# Reshaping a nanobody against a HicB family antitoxin

The target is a type II toxin-antitoxin system HicB family antitoxin from Gemmatimonadota.

Target sequence: MSTKAENINYYMNLPYGERVLREVLEDGSSYYVARVVELEGCTSHGDTPAEALWNLQDAKLLYIETMLEDGLEPPLPRNQAVQRAT

Starting nanobody, numbered sequentially along the chain: QVQLQESGGGLVQPGGSLRLSCIASGRTSGISSMGWFRQVPGKERTFVSGIILINDKTYYVNSVKGRFTISRDRAKNTVYLQMNSLKPEDTAVYYCAAIDSVTRSRYWGQGTQVTVSS

All structures and outcomes here come from computation, and no affinity has been measured.

## I31L and V102A

Can swaps matter at the nanobody's Ile31 and Val102, neither of which steadily touches the target? This mutant is predicted to bind better, and both swaps stay. Leu31 still makes no lasting contact and Ala102 only grazes the target's Leu62, which hardly explains the gain.

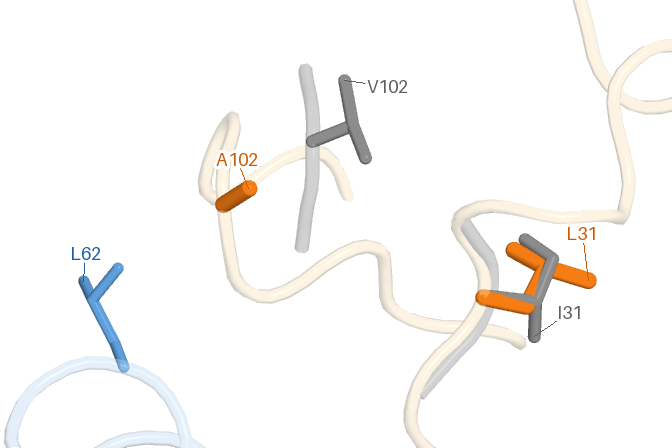
V102A and I31L near target Leu62, with the old binder laid onto the new pose, old side chains in gray, new ones in orange and target residues in blue. Dashes in these pictures mark polar contacts in a single prediction; the text follows the consensus of the predictions, so the two can differ.

## D100N and S101A

What happens when CDR3 trades Asp100, which has no steady partner, and Ser101, which rests against the target's Asp58? Predicted binding improves, making this the best design so far. Asn100 remains unengaged, while Ala101 keeps the packing on Asp58. Removing a negative charge near an acidic target residue may help, though either swap could be responsible.

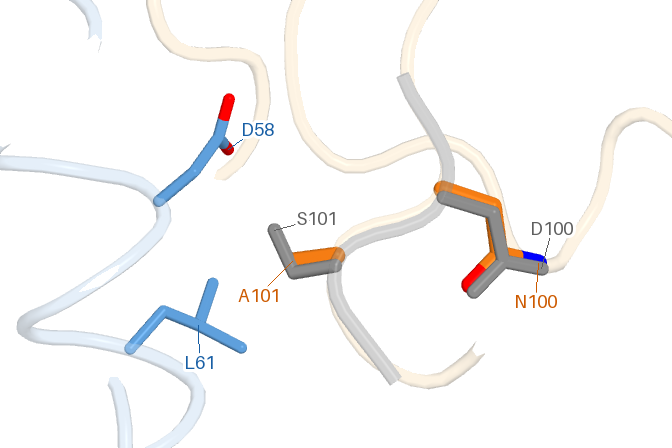
S101A and D100N with target Asp58 and Leu61.

## L53W and R106K

The nanobody's Leu53 has no stable contact, while its Arg106 hydrogen-bonds to the target's Asn55. How do tryptophan and lysine compare? The mutant is predicted to bind worse and is dropped. Neither new residue engages the target. Lysine keeps the charge but is shorter and lacks arginine's broad hydrogen-bonding tip, so the lost bond is a likely cause.

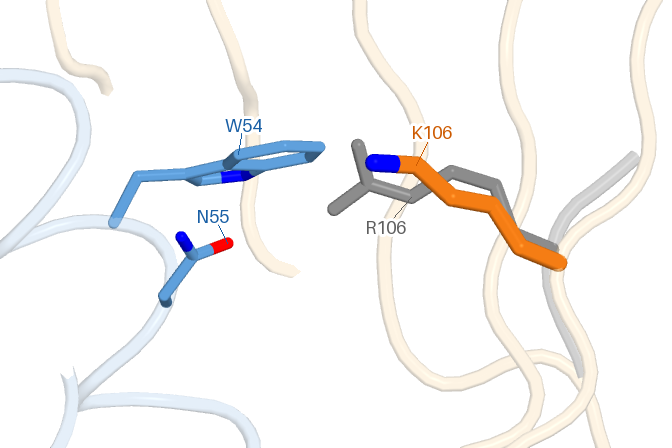
R106K with target Trp54 and Asn55.

## N55R and I99R

Do arginines suit the places of the nanobody's Asn55, hydrogen-bonded to target Asn13, and Ile99, packed against target Trp54? Predicted binding weakens, so neither is kept.

Arg99 is busy: it packs on the target's Trp54 and Asp58, forms a salt bridge with Asp58, and hydrogen-bonds to target Asn55 and the Trp54 backbone. Arg55 bonds to the target's Met12 backbone but approaches its positive Lys60. Meanwhile, the nanobody's Arg106 loses its hydrogen bond and its Ile54 leaves target Ile8. Repulsion and displaced contacts may outweigh the additions.

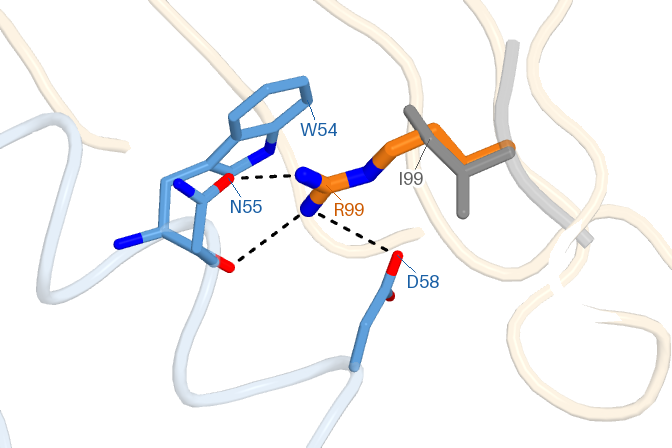
I99R with target Trp54, Asn55 and Asp58.

## G35L and Y59E

The nanobody's Gly35 just brushes target Trp54. Its Tyr59, in CDR2, lies against the target's Leu53, Trp54 and Gln57 and hydrogen-bonds to Gln57. What do leucine and glutamate do here? This pair is predicted to bind far worse and is discarded. No reliable pose emerges, but leucine could crowd Trp54, and glutamate puts a charge where a ring covered a largely hydrophobic patch.

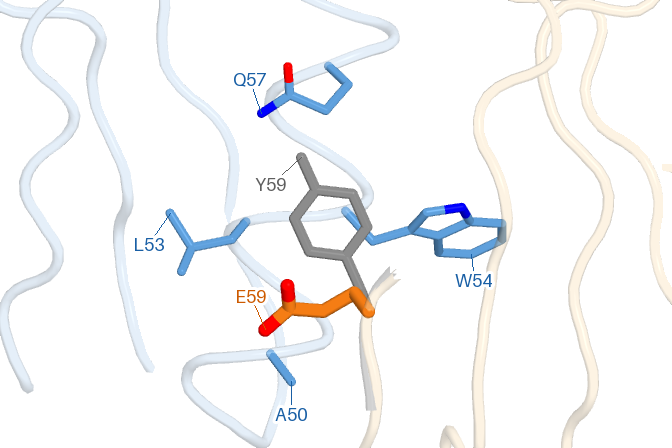
Y59E, laid onto the earlier design's pose, with target Ala50, Leu53, Trp54 and Gln57.

## I51V and Y59M

Can methionine cover Tyr59's patch while valine replaces the nanobody's Ile51, which only skims target Trp54? Predicted binding falls sharply, and the best design so far stands.

Val51 behaves like isoleucine. Met59 packs on the same target residues but loses the hydrogen bond to Gln57. The nanobody's Ile52 slips off Trp54, and its Lys57 meets target Gln57 and pairs with Glu18, at the price of nearing Lys60. Hydrophobic bulk alone seems a poor substitute for tyrosine's ring and hydroxyl.

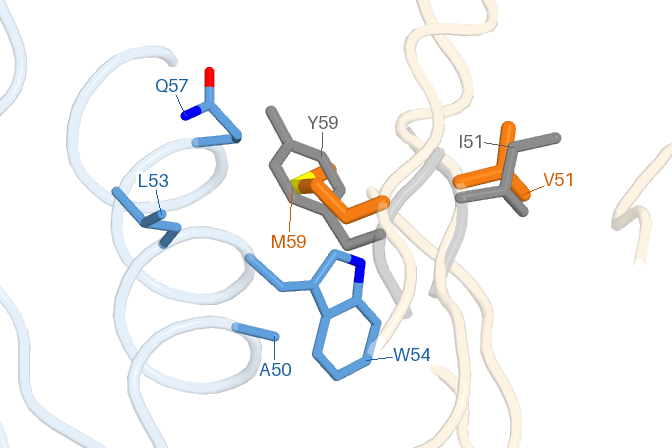
Y59M and I51V with target Ala50, Leu53, Trp54 and Gln57.

## S33A and A101S

Does it matter where the nanobody carries a hydroxyl? Ser33 packs on target Trp54 and hydrogen-bonds to Asp58, while Ala101 leans on that same aspartate. The exchange is predicted to bind much worse and is set aside.

Ala33 keeps only the packing, Ser101 now bonds to Asp58, and the nanobody's Asn55 lets go of target Asn13. A bond from position 101 apparently cannot replace one from 33, although serine at 101 may carry its own cost.

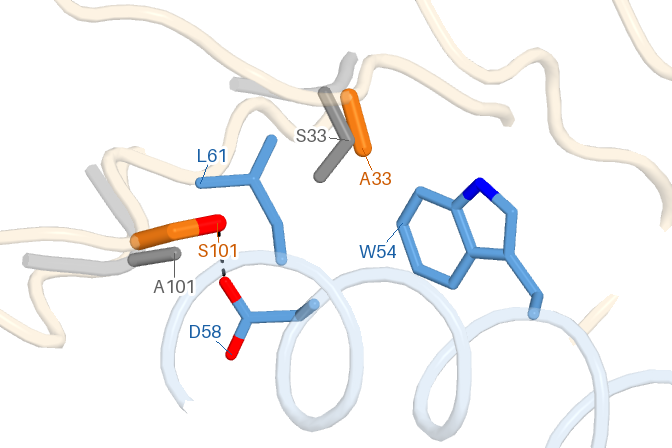
A101S and S33A with target Trp54, Asp58 and Leu61.

## S32D and N55G

The nanobody's Ser32 hydrogen-bonds to target Asp58, and its Asn55 to target Asn13. How do aspartate and glycine fare? Far worse binding is predicted, so both are left behind. Asp32 packs on target Leu61 but sets its negative charge beside Asp58. Gly55 scarcely reaches Asn13, and the nanobody's Ile54 loses target Ile8. Turning a hydrogen bond into a repulsion is probably a large part of the damage.

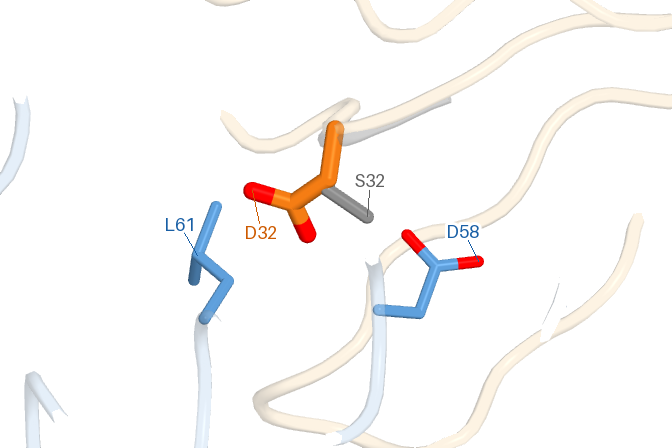
S32D with target Asp58 and Leu61.

## Y59G and R106Y

What if the nanobody's Tyr59, spread over target Leu53, Trp54 and Gln57, becomes glycine, and Arg106, bonded to target Asn55, becomes tyrosine? The mutant is predicted to bind far worse and goes no further. Its placement is too uncertain to read contacts from. Glycine leaves nothing to cover the patch, which fits the other losses at 59, but removing the arginine may also contribute.

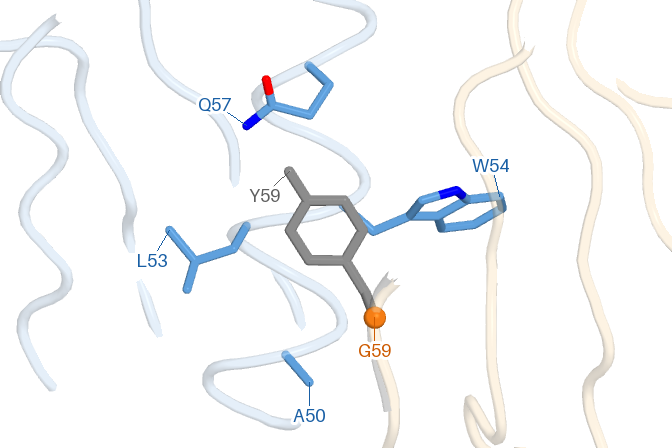
Y59G, laid onto the earlier design's pose, with target Ala50, Leu53, Trp54 and Gln57.

## I99N and R104G

In CDR3, Ile99 packs against target Trp54 and Arg104 lightly touches target Leu62. What comes of asparagine and glycine? This mutant is predicted to bind better and becomes the best design so far.

Asn99 only grazes the target's Trp54 and Asp58, and Gly104 has no steady contact, but the nanobody's Arg106 now packs on Trp54. Perhaps the trimmed, more flexible loop lets that arginine settle against the ring.

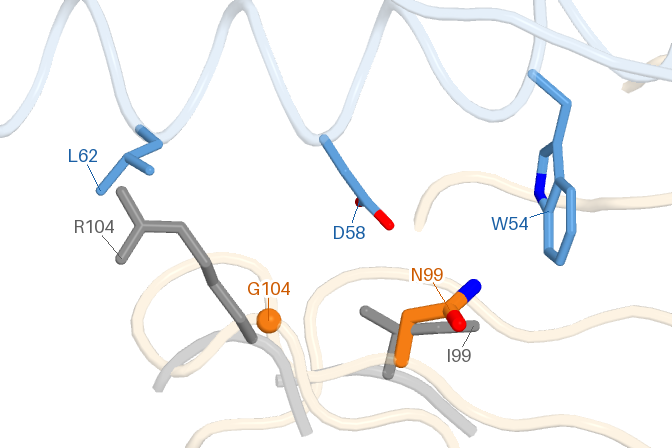
I99N and R104G with target Trp54, Asp58 and Leu62.

## L31I and S105T

Do conservative swaps register at the nanobody's Leu31 and Ser105, both without stable target contacts? Predicted binding is about the same, and the swaps are not adopted. Ile31 and Thr105 are equally unengaged. Since restoring isoleucine shows no clear cost, the first mutant's gain may have owed more to V102A.

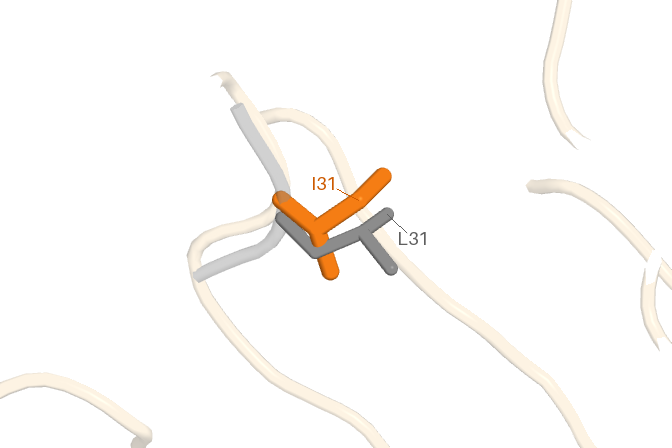
L31I, with no target residue close enough to be drawn.

## G50L and N55D

How does CDR2 take leucine at Gly50, which brushes target Trp54, and aspartate at its own Asn55, the partner of target Asn13? Predicted binding drops steeply, and the pair is rejected. With no trustworthy pose, the cause is uncertain. Leucine may collide with Trp54, and aspartate loses the amide's ability to donate a hydrogen bond.

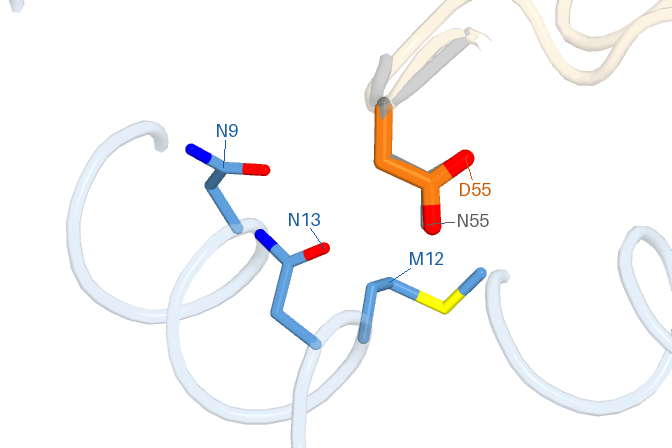
N55D, laid onto the earlier design's pose, with target Asn9, Met12 and Asn13.

## M34L and G50A

The nanobody's Met34 and Gly50 both sit in faint contact with target Trp54. What do leucine and alanine change? The mutant is predicted to bind much worse, so neither carries forward.

Leu34 loses touch, while Ala50 packs on Trp54. The nanobody's Ser33 switches its hydrogen bond from Asp58 to Trp54, and Asn99 bonds to Asp58 and packs on the ring. The nanobody's Ile52 loses Trp54, and its Asn55 loses Asn13. Even a methyl group at 50 may be enough to upset the fit.

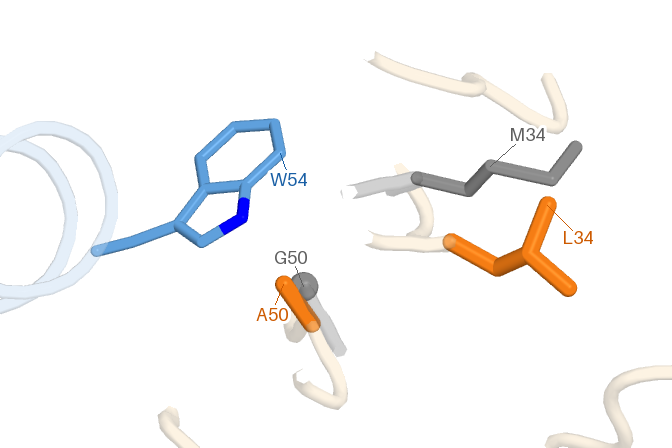
G50A and M34L with target Trp54.

## M34V and I52V

Can valine serve for both Met34, which grazes target Trp54, and Ile52, which packs on target Trp54 and Gln57? Predicted binding hardly changes, and the best design so far stays. Val34 still grazes the ring, Val52 holds only Gln57, and the nanobody's Asn55 loses its bond to Asn13. These lost contacts appear dispensable, so they probably do not explain earlier declines by themselves.

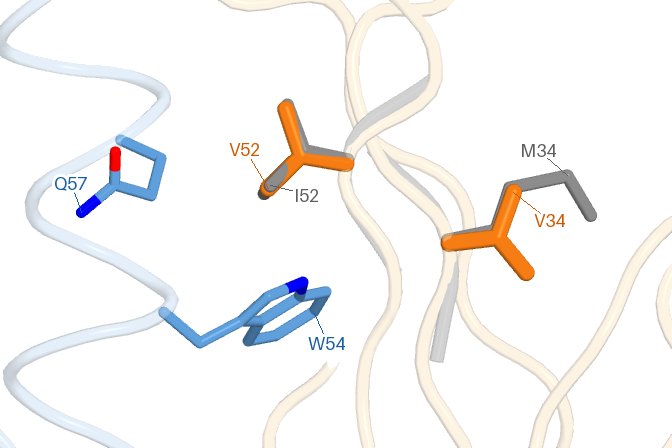
I52V and M34V with target Trp54 and Gln57.

## G30L and S105T

What about larger side chains at the nanobody's Gly30 and Ser105, neither with a lasting target contact? The mutant is predicted to bind about equally well and is not retained. Leu30 and Thr105 find no partner either, which likely explains the indifference.

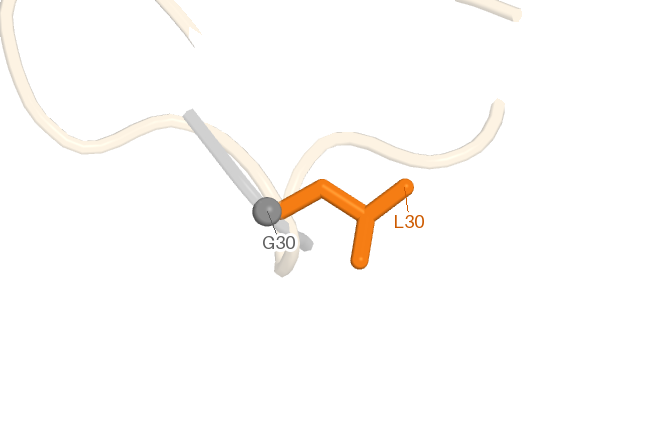
G30L, with no target residue close enough to be drawn.

## S32Y and N99K

The nanobody's Ser32 hydrogen-bonds to target Asp58, and Asn99 just reaches Trp54 and Asp58. How do tyrosine and lysine perform? They are predicted to bind worse and are dropped.

Tyr32 trades the hydrogen bond for packing on the target's Met12, Gln57, Asp58 and Leu61. Lys99 packs on Trp54 and Asp58, forms a salt bridge with Asp58 and bonds to target Asn55. The nanobody's Ala101 gains Leu61 and its Met34 backbone bonds to Trp54, but Ile52 leaves Trp54 and Ile54 leaves target Ile8 and Asn9. The added bulk may shift the binder, pulling CDR2 away.

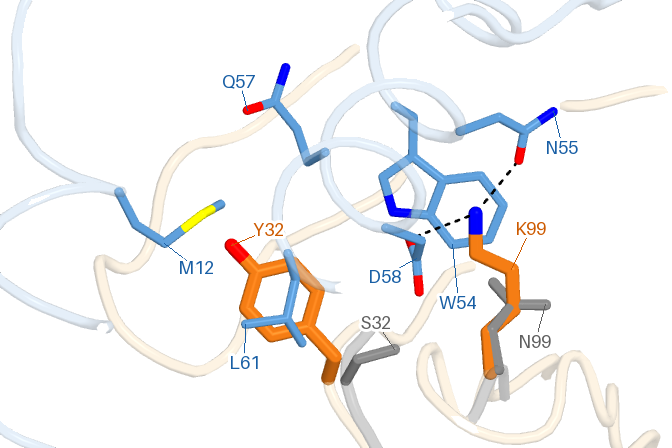
S32Y and N99K with target Met12, Trp54, Asn55, Gln57, Asp58 and Leu61.

## The best design

The overall best carries I31L, I99N, D100N, S101A, V102A and R104G. It is predicted to bind far better than the starting nanobody, with a confidently modelled interface.

Final sequence: QVQLQESGGGLVQPGGSLRLSCIASGRTSGLSSMGWFRQVPGKERTFVSGIILINDKTYYVNSVKGRFTISRDRAKNTVYLQMNSLKPEDTAVYYCAANNAATGSRYWGQGTQVTVSS

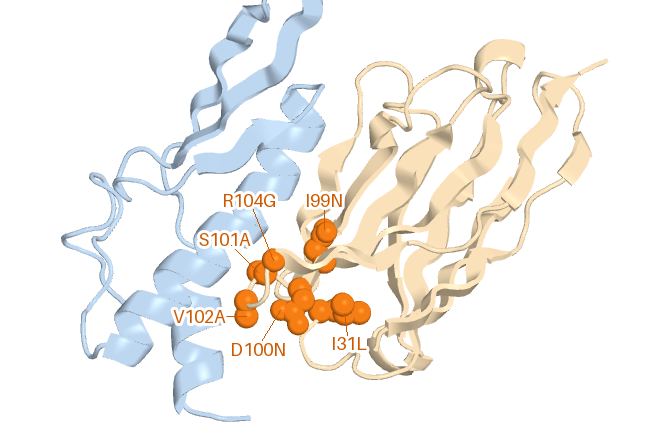
The final complex, with the target in pale blue, the binder in pale orange and side chains that differ from the start as orange spheres.

## What this target wants

The predictions favor a close fit around the target's Trp54, supplied by the nanobody's Ser33, Phe37, Phe47, Ile52, Tyr59 and Arg106. They favor tyrosine at 59, covering target Leu53 and bonding to Gln57, and arginine at 106, bonding to target Asn55. Target Asp58 appears best served by small hydroxyl side chains at 32 and 33, with alanine at 101. At the edge, the nanobody's Ile54 packs on target Ile8, Asn9 and Met12, and a neutral asparagine at 55 meets Asn13.

Because swaps came in pairs, individual preferences remain inferences. Still, the predictions argue against replacing the glycines at 35 and 50, placing an acid beside Asp58, or putting a long positive side chain at 99, even when it forms a salt bridge. They favor keeping the core and using small, neutral residues at 99 to 102 and 104 in CDR3.